The target is a WSC domain-containing protein from the Tremellales fungi, and the sequence used may be just one domain of it.

Target sequence: MKASTLFVAAISAVGMVSASPVAENESTHQLEARETRSSQGWYSYGCYMDCYNGMNRFLPHVAYWNNPANDPDTCIAACQDAGYTYAGLQWGVQCFCGNSLNGSPPTASTDCFERCTGSADHAGAHCGGACRNNIWSAFEKPGH

Starting binder, a 63-residue miniprotein: QKEEVEKILRERKPEYAKYGIQADFDKELDTYFVFQEDGKTKIFDDADDILEFVEDLIEEKKQ

Computed backbone of the complex, before any changes:
């Protein structure tokens, strides 16, 4: 009786098909992280206070006070070109730059829904609000 | 009164921006404010006071 080995080998060969990696979970996580990036590769931080707690301007450099072409990519480009790592859109028309948050606290995201003046269709583009910076950074937001 | 002042502020926003001014209502702090490009900030409890202040400020900047 010489047939037992072939049966085991056949099952083992079929079961040795390389299992497709379960990298799908890792890929999904990486894709979600990319959804928060500007065209320059900057990260969205969300809505932050300005004119608060004795600090008149948390992002100290004024890239522009009144730009009819303002949108996130335009403000980010201005800050990046000036050598800064943080950009803040405010009041629809304004862009401020800095190299840290300087202790600016986060606030409700709805405070930054002012339409961007540079958006022909302002759906989805947010340019801060009254004393509110919609902040982007070259660096991913730290874990706190 | 408050509703009317906030409408006027919204309507005048392009003019204010030209003079280095942000003048608006902060709904979380429940205050009116003027924020200037040079970094000066002033807070108002009375809605009528902000309009007078900004009108005077613009007139000063025109000189």
């Amino acid at each position: 009786m010489k047939a037992s080995t072939l049966f085991v080998a056949a099952i083992s060969a079929v079961g040795m098909v390389s299992a497709s990696p379960v990298a799908e979970n890792e890929s999904t996580h990486q894709l979600e992280a990319r959804e928060t990036r500007s065209s320059q590769g900057w990260y969205s931080y969300g809505c932050y206070m300005d004119c608060y707690n004795g600090m008149n301007r948390f992002l100290p450099h004024v890239a522009y006070w009144n730009n009819p072409a303002n949108d996130p990519d335009t403000c980010i480009a201005a800050c990046q070109d000036a050598g800064y790592t943080y950009a803040g859109l405010q009041w629809g028309v304004q862009c401020f730059c800095g190299n840290s948050l300087n202790g600016s606290p986060p606030t409700a995201s709805t405070d930054c829904f002012e339409r961007c003046t540079g958006s022909a269709d302002h759906a989805g583009a947010h340019c801060g609000g009254a004393c509110r910076n919609n902040i982007w950074s070259a660096f991913e937001k730290p874990g706190h | 009164q408050k509703e009317e002042v906030e409408k006027i502020l919204r309507e005048r926003k392009p003019e204010y921006a030209k003079y280095g001014i942000q003048a608006d209502f902060d709904k979380e702090l429940d205050t009116y404010f003027v924020f200037q490009e040079d970094g000066k900030t002033k807070i108002f409890d009375d809605a009528d006071d902000i309009l007078e202040f900004v009108e005077d400020l613009i007139e000063e900047k025109k000189q």

The site combines the target's exposed Trp65 and Trp91, loops around Asn56 and Cys131, and charged residues such as Arg57, Glu114 and Arg132. The binder meets it with a helix and three strands. All structures and outcomes here are computed, and none has been tested experimentally.

Each candidate is made from, and compared with, the best design so far, called the template. Mutations are always in the binder, and the contact partners named belong to the target.

Would aspartate 26 to proline, phenylalanine 33 to tyrosine and aspartate 38 to glycine help or hurt the interaction? Asp26 forms a salt bridge with Arg132, Phe33 lies against Ala130 and Cys131, and Asp38 has no lasting partner. They are predicted to hurt badly, and no reliable complex emerges. Proline removes a charge and suits strands poorly, but any of these mutations could be responsible.

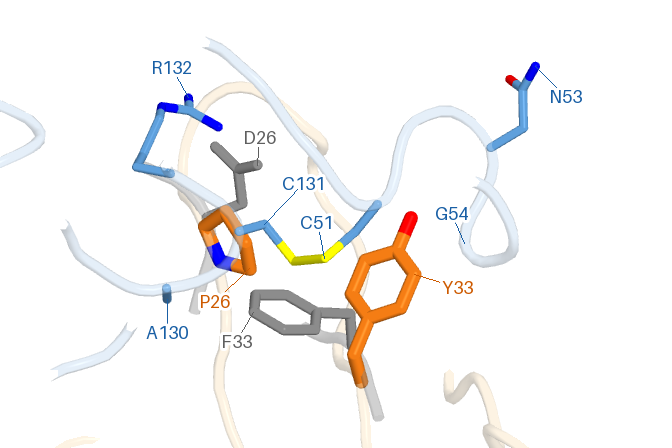
Phenylalanine 33 to tyrosine and aspartate 26 to proline near the target's Ala130, Cys131 and Arg132, with old side chains gray, new ones orange and target residues blue. Throughout, dashed lines are the polar contacts of just the one model drawn; the text counts only contacts that most of the models share.

The binder's Gly20 grazes Trp65, Lys27 pairs with Asp111, and Thr41 hydrogen-bonds to Asn56. Could you say whether glycine 20 to valine, lysine 27 to aspartate and threonine 41 to glutamine are favourable together? No, they are predicted to be highly unfavourable, leaving the binder's placement uncertain. Valine may strain the loop, or the new aspartate may repel Asp111.

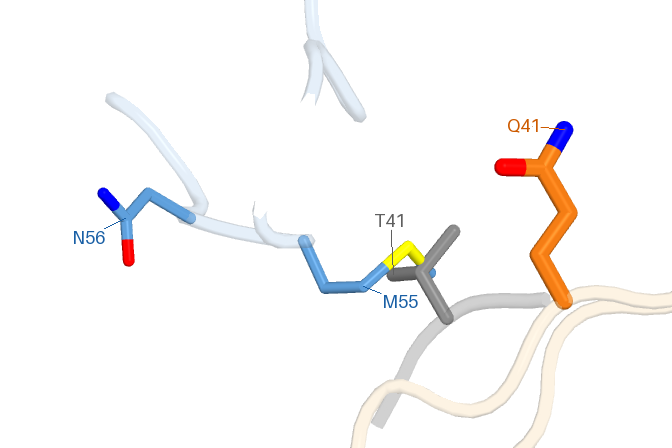
Threonine 41 to glutamine, with the target's Met55 and Asn56.

Say we engineer glutamate 28 to lysine, where the glutamate hydrogen-bonds to Thr107 and sits near Asp111. Gain, loss or no real change? A predicted gain, and this becomes the template. Lys28 only brushes Thr107 and Arg132, and Lys27 loses its salt bridge, so the benefit probably comes from removing a negative charge beside the target's Asp111.

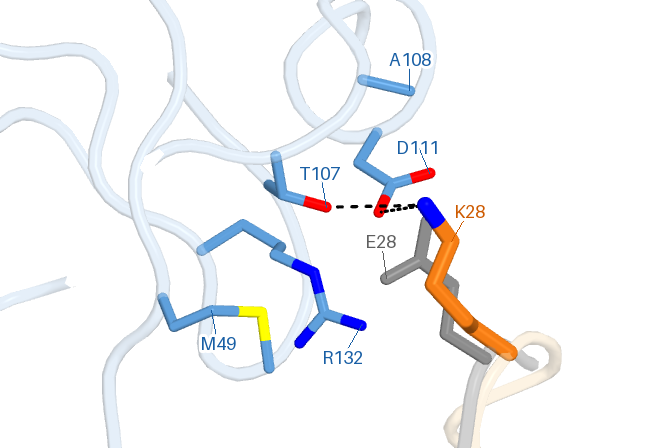
Glutamate 28 to lysine, with the target's Thr107, Asp111 and Arg132.

Should we prioritize isoleucine 21 to glutamine, at a strand position lightly touching Trp65 and Trp91? No, predicted binding falls steeply. Gln21 keeps only faint contact with Trp91, and the binder's Phe35 comes away from Trp65. The strand-favouring isoleucine may support the shape of the binding face.

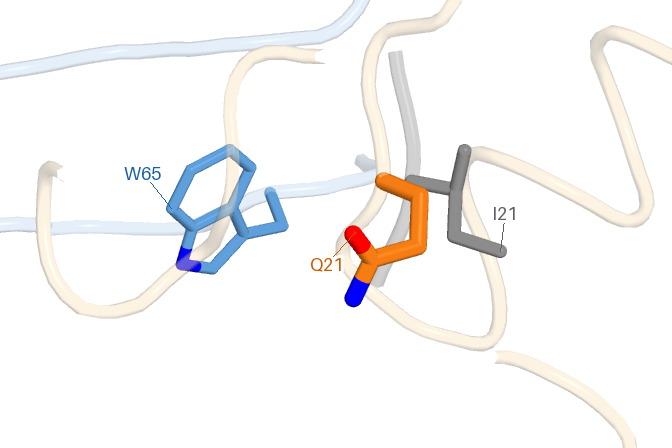
Isoleucine 21 to glutamine, with the target's Trp65.

The binder's Lys13 rests on Trp91, bonds to its backbone and pairs with Glu114. Asp24 hydrogen-bonds to Trp91 and meets Ala130, while Phe35 covers Cys51, Asn56, Arg57 and Trp65. Are lysine 13 to leucine, aspartate 24 to isoleucine and phenylalanine 35 to leucine a gain, a loss or a wash? A large predicted loss. Leu13 and Ile24 still touch Trp91, Leu35 makes only light contacts, and the binder shifts, its Arg10 taking over Glu114. The lost polar bonds may have been holding it in register.

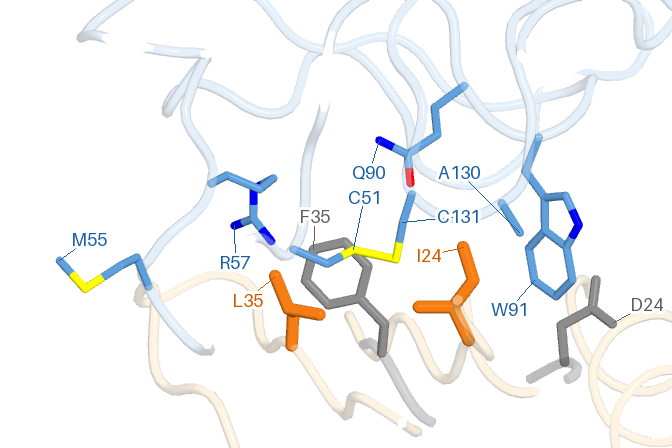
Phenylalanine 35 to leucine and aspartate 24 to isoleucine, with the target's Cys51, Arg57, Trp91 and Ala130.

We need a binder at least as good as the template. Does aspartate 38 to glycine, at a loop position with no stable target contact, clear that bar? No, the prediction falls far short, with no dependable docking. Contacts do not explain this, though glycine may loosen the turn whose neighbours grip Asn56 and Arg57. This mutation alone could account for the first candidate's result.

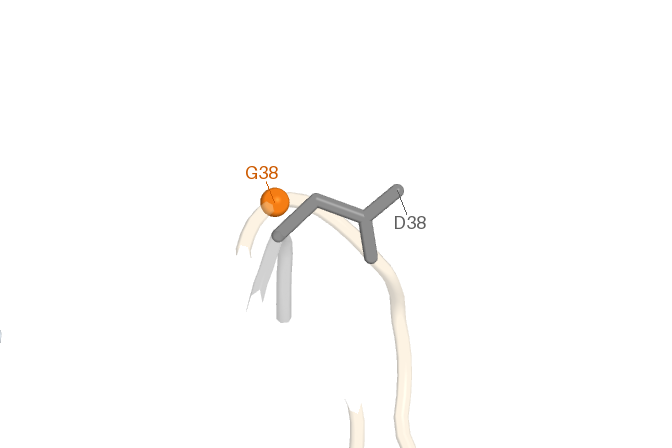
Aspartate 38 to glycine, with no target residue near enough to draw.

Would tyrosine 16 to valine, phenylalanine 25 to methionine and phenylalanine 35 to histidine help or hurt? Tyr16 skims Trp91, Phe25 skims Ala130, and Phe35 spans the patch from Cys51 to Trp65. They hurt greatly in the prediction. Val16 settles against Trp91, Met25 still skims Ala130, His35 meets Cys51 and Cys131, and Thr41 loses its bond to Asn56. The replaced rings may also support the binder's fold.

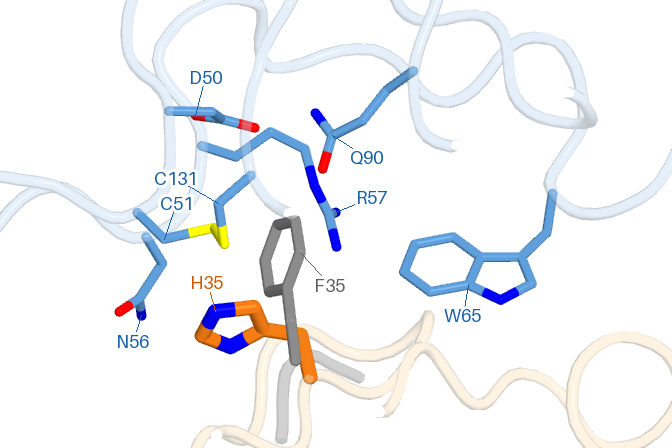
Phenylalanine 35 to histidine, with the target's Cys51, Asn56, Arg57 and Cys131.

Is it favourable to combine aspartate 24 to leucine, phenylalanine 35 to tyrosine and glutamate 37 to serine? Asp24 bonds to Trp91, Phe35 lies over Cys51 and Arg57, and Glu37 rests on Trp65 while its backbone bonds to Arg57. No, it is predicted to be very unfavourable. Tyr35 adds hydrogen bonds to Asp50, Asn56 and Arg57, and Ser37 preserves the old contacts. However, Leu24 cannot bond to Trp91, and Phe33 leaves Ala130 and Cys131, changes that may outweigh the additions.

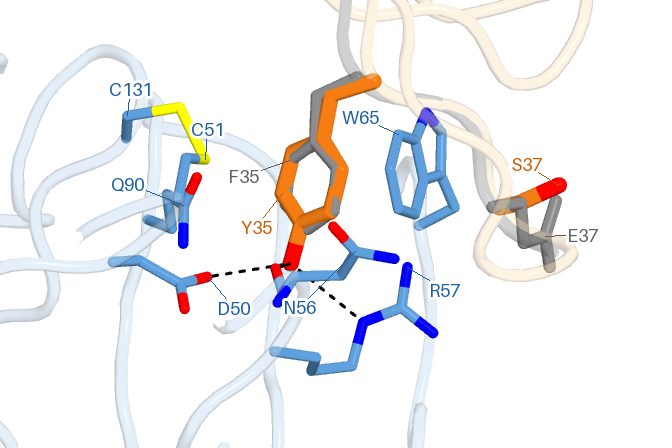
Phenylalanine 35 to tyrosine and glutamate 37 to serine, with the target's Asp50, Asn56, Arg57 and Trp65.

Say we introduce glycine 20 to alanine, glutamine 22 to aspartate and glutamate 37 to threonine. Gly20 and Glu37 border Trp65, while Gln22 lies on Trp91 and hydrogen-bonds to Gln90, Gln94 and the Cys131 backbone. Gain or loss? A heavy predicted loss, without a trustworthy complex. Burying a charge at position 22 is a plausible cause, as is replacing the loop glycine again.

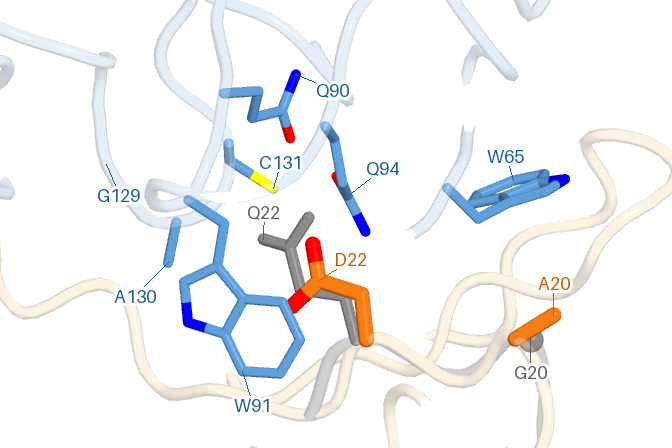
Glutamine 22 to aspartate and glycine 20 to alanine, with the target's Trp65, Gln90, Trp91 and Gln94.

Should we prioritize aspartate 26 to asparagine, glutamine 36 to tyrosine and threonine 41 to valine? Asp26 pairs with Arg132, the Gln36 backbone bonds to Arg57, and Thr41 bonds to Asn56. No, predicted binding drops sharply and the docking becomes unreliable. Neutralizing Asp26 would remove its salt bridge, though that effect is not isolated.

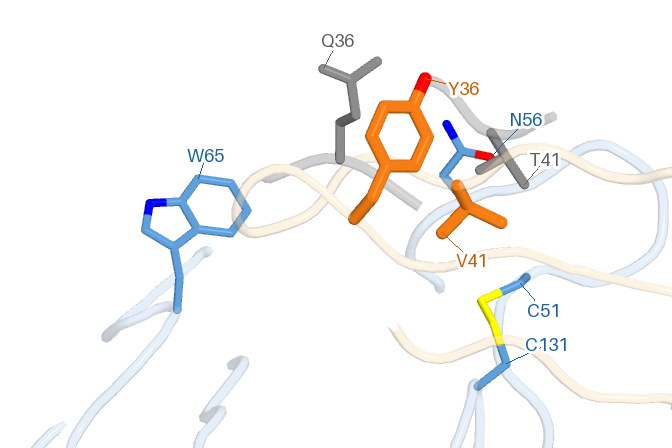
Threonine 41 to valine and glutamine 36 to tyrosine, with the target's Cys51, Asn56 and Trp65.

A quick check on lysine 13 to isoleucine, where the lysine engages Trp91 and Glu114: gain, loss or wash? A large predicted loss. Ile13 nestles against Trp91 and Val93 but gives up the polar bonds, and the distant backbone links from Gln36 to Arg57 and Gly39 to Asn56 also vanish. Lysine probably anchors the binder by offering both a greasy stem and a charged tip.

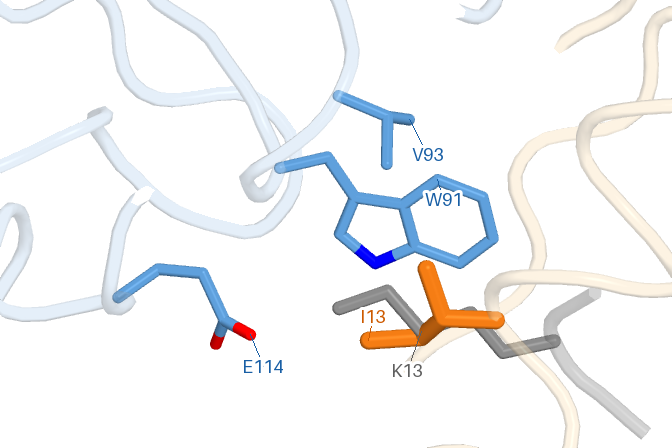
Lysine 13 to isoleucine, with the target's Trp91, Val93 and Glu114.

The binder's Glu37 leans on Trp65 and bonds to Arg57 through its backbone. Does glutamate 37 to tyrosine at least match the template? No, it is predicted to fall well below, with no settled binding position. A bulky, rigid ring may not fit beside Trp65.

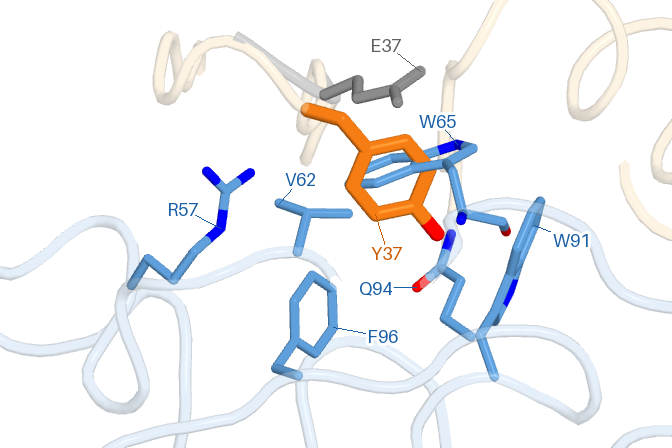
Glutamate 37 to tyrosine, laid onto the template's pose, with the target's Arg57, Val62 and Trp65.

Would isoleucine 21 to leucine, glutamate 37 to lysine and threonine 41 to serine help or hurt? Ile21 grazes both tryptophans, Glu37 contacts Trp65 and Arg57, and Thr41 bonds to Asn56. They are predicted to hurt. Leu21 gains a backbone bond to Trp65, but Lys37 loses the one to Arg57, and Ser41 trades Asn56 for Met55. A positive charge near Arg57 may contribute.

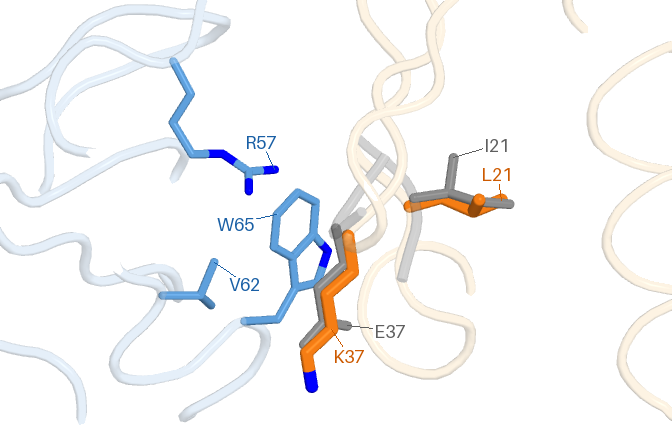
Glutamate 37 to lysine and isoleucine 21 to leucine, with the target's Arg57, Val62 and Trp65.

The binder's Ala17 touches Asn66, Lys40 has no regular partner, and Thr41 bonds to Asn56. Could you say whether alanine 17 to leucine, lysine 40 to threonine and threonine 41 to valine are favourable? Yes, they are predicted to be favourable, and all enter the template. Leu17 reaches Trp91 and Val93 as well as Asn66, Thr40 brushes Asn56, and Val41 sits against Cys51 and Asn56. Better nonpolar packing probably helps, although the credit cannot be divided.

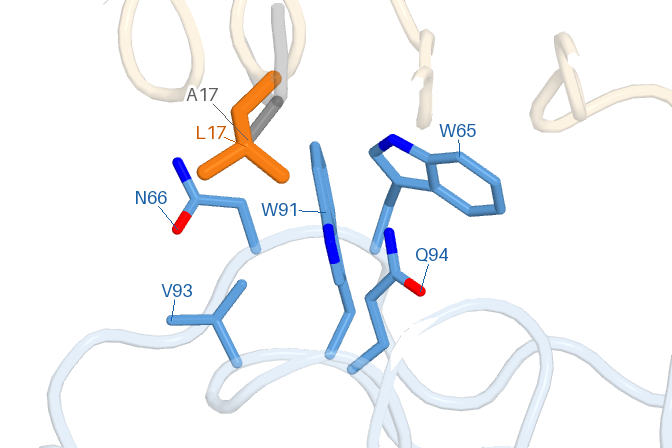
Alanine 17 to leucine, with the target's Asn66, Trp91 and Val93.

Say we make lysine 13 to tyrosine, glutamine 22 to phenylalanine and valine 41 to arginine. Lys13 holds Trp91 and Glu114, Gln22 bonds to Gln90, Gln94 and Cys131 beside both tryptophans, and Val41 meets Cys51 and Asn56. Gain or loss? A severe predicted loss, with no credible docking. The lysine's salt bridge is no longer possible, and the larger side chains may crowd the interface.

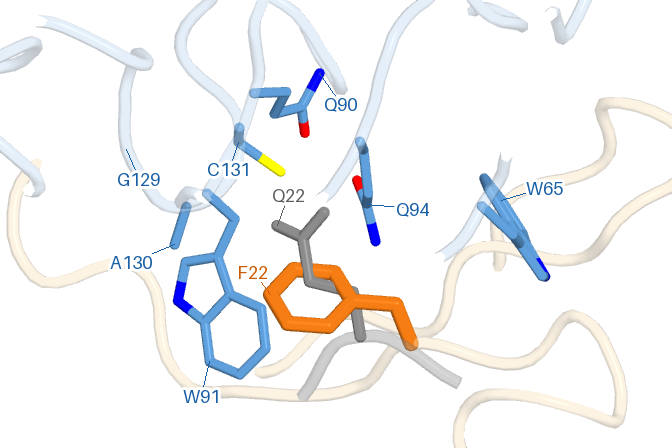
Glutamine 22 to phenylalanine, with the target's Trp65, Gln90, Trp91 and Gln94.

Should we prioritize tyrosine 32 to phenylalanine, phenylalanine 33 to asparagine and phenylalanine 35 to valine? Tyr32 has no steady partner, Phe33 covers Ala130 and Cys131, and Phe35 now meets Cys51, Asn56, Arg57 and Cys131. Yes, predicted binding rises, and this is the new template. Phe32 stays clear of the target, Asn33 and Val35 touch it only lightly, and Gln22 gains contact with Ala130. Smaller side chains may let the sheet seat better, but the contacts leave the gain largely unexplained.

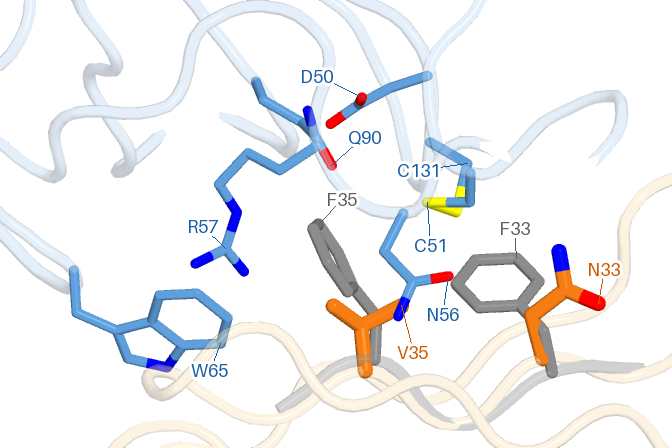
Phenylalanine 35 to valine and phenylalanine 33 to asparagine, with the target's Cys51, Arg57, Trp65 and Cys131.

The binder's Gln36 backbone bonds to Arg57, Thr40 grazes Asn56, and Val41 rests on Asn56. Are glutamine 36 to asparagine, threonine 40 to leucine and valine 41 to tyrosine a gain, a loss or a wash? A large predicted loss. Asn36 and Leu40 keep the old contacts, and Tyr41 spreads across the loop, bonding to the Cys51 backbone. Yet the bonds from Gln22 to Cys131 and Asp24 to Trp91 disappear, so the ring may lever the sheet out of place.

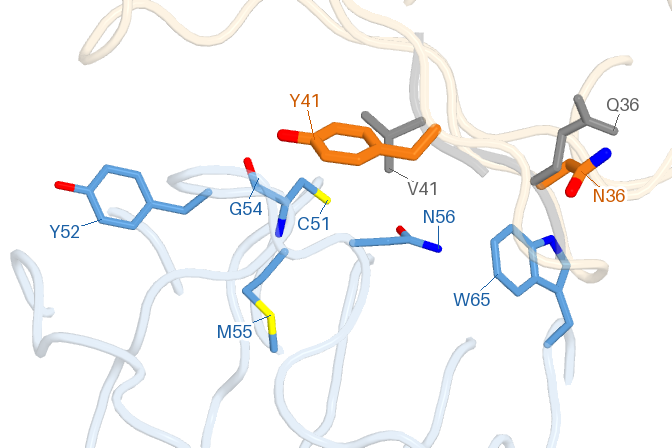
Valine 41 to tyrosine and glutamine 36 to asparagine, with the target's Cys51, Gly54, Met55 and Asn56.

Does leucine 29 to isoleucine, where the leucine lies against Tyr52, at least equal the template? No, it falls short in the prediction. Ile29 still meets Tyr52, but Asp24 loses its bond to Trp91. Branching nearer the backbone may reshape the loop and disturb the adjoining strand.

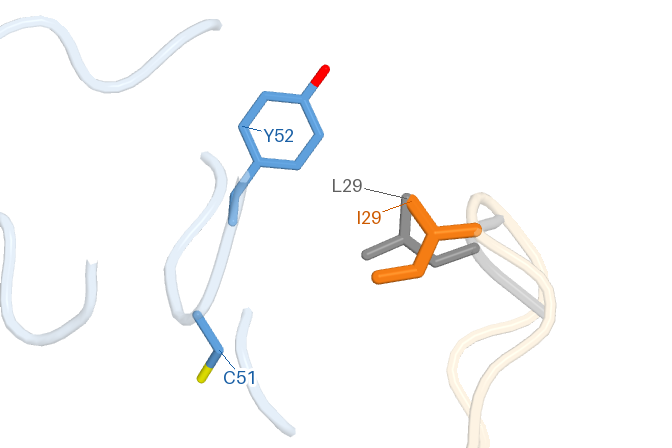
Leucine 29 to isoleucine, with the target's Cys51 and Tyr52.

Would glutamine 22 to leucine, asparagine 33 to leucine and glutamate 37 to methionine help or hurt? Gln22 bonds to Gln90, Gln94 and Cys131, Asn33 skims Cys131, and Glu37 contacts Trp65 and Arg57. Neither, really: predicted binding is about the same, so the template stays. Leu22 gives up the hydrogen bonds but still fits against Trp65, Trp91 and Ala130, Leu33 presses on Cys131, and Met37 preserves the old contacts. Nonpolar packing may offset the missing bonds.

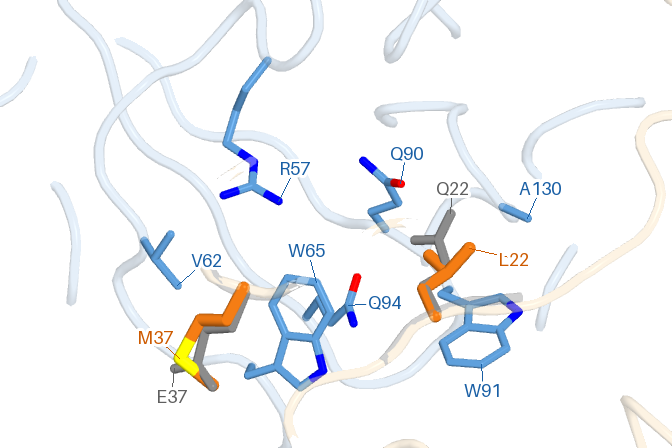
Glutamine 22 to leucine and glutamate 37 to methionine, with the target's Arg57, Trp65, Gln90 and Trp91.

The best design therefore carries Leu17, Lys28, Phe32, Asn33, Val35, Thr40 and Val41. It is predicted to be far better than the start, with a confidently modelled interface.

Final sequence: QKEEVEKILRERKPEYLKYGIQADFDKKLDTFNVVQEDGTVKIFDDADDILEFVEDLIEEKKQ

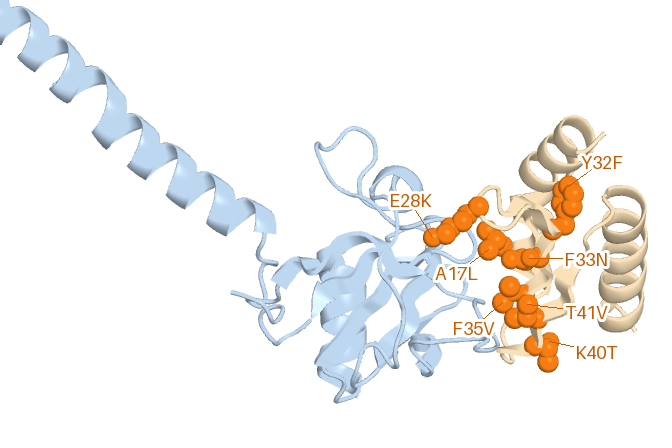
The final complex, with the target pale blue, the binder pale orange and side chains that differ from the start as orange spheres.

The predictions favour a binder that surrounds the target's Trp91. Lysine at position 13 supplies packing and a salt bridge to Glu114, leucine at 17 extends toward Val93, and aspartate at 24 provides a hydrogen bond whose loss repeatedly accompanies poorer results. Position 22 takes a medium-sized, uncharged side chain, either glutamine or, alongside other mutations, leucine. Asp26 pairs with Arg132, lysine beats glutamate at 28, and leucine beats isoleucine against Tyr52 at 29.

Along the other edge, the binder's backbone at 36, 37 and 39 grips the target's Arg57 and Asn56. The predictions favour keeping Asp38 in that turn and Ile21 in the neighbouring strand, although both make little or no contact. Compact residues serve at 33, 35 and 41, on the evidence of combined mutations. They disfavour a purely nonpolar residue at 13, glutamine at 21, tyrosine at 37, glycine at 38, and extra contacts that come at the expense of the bonds to Trp91.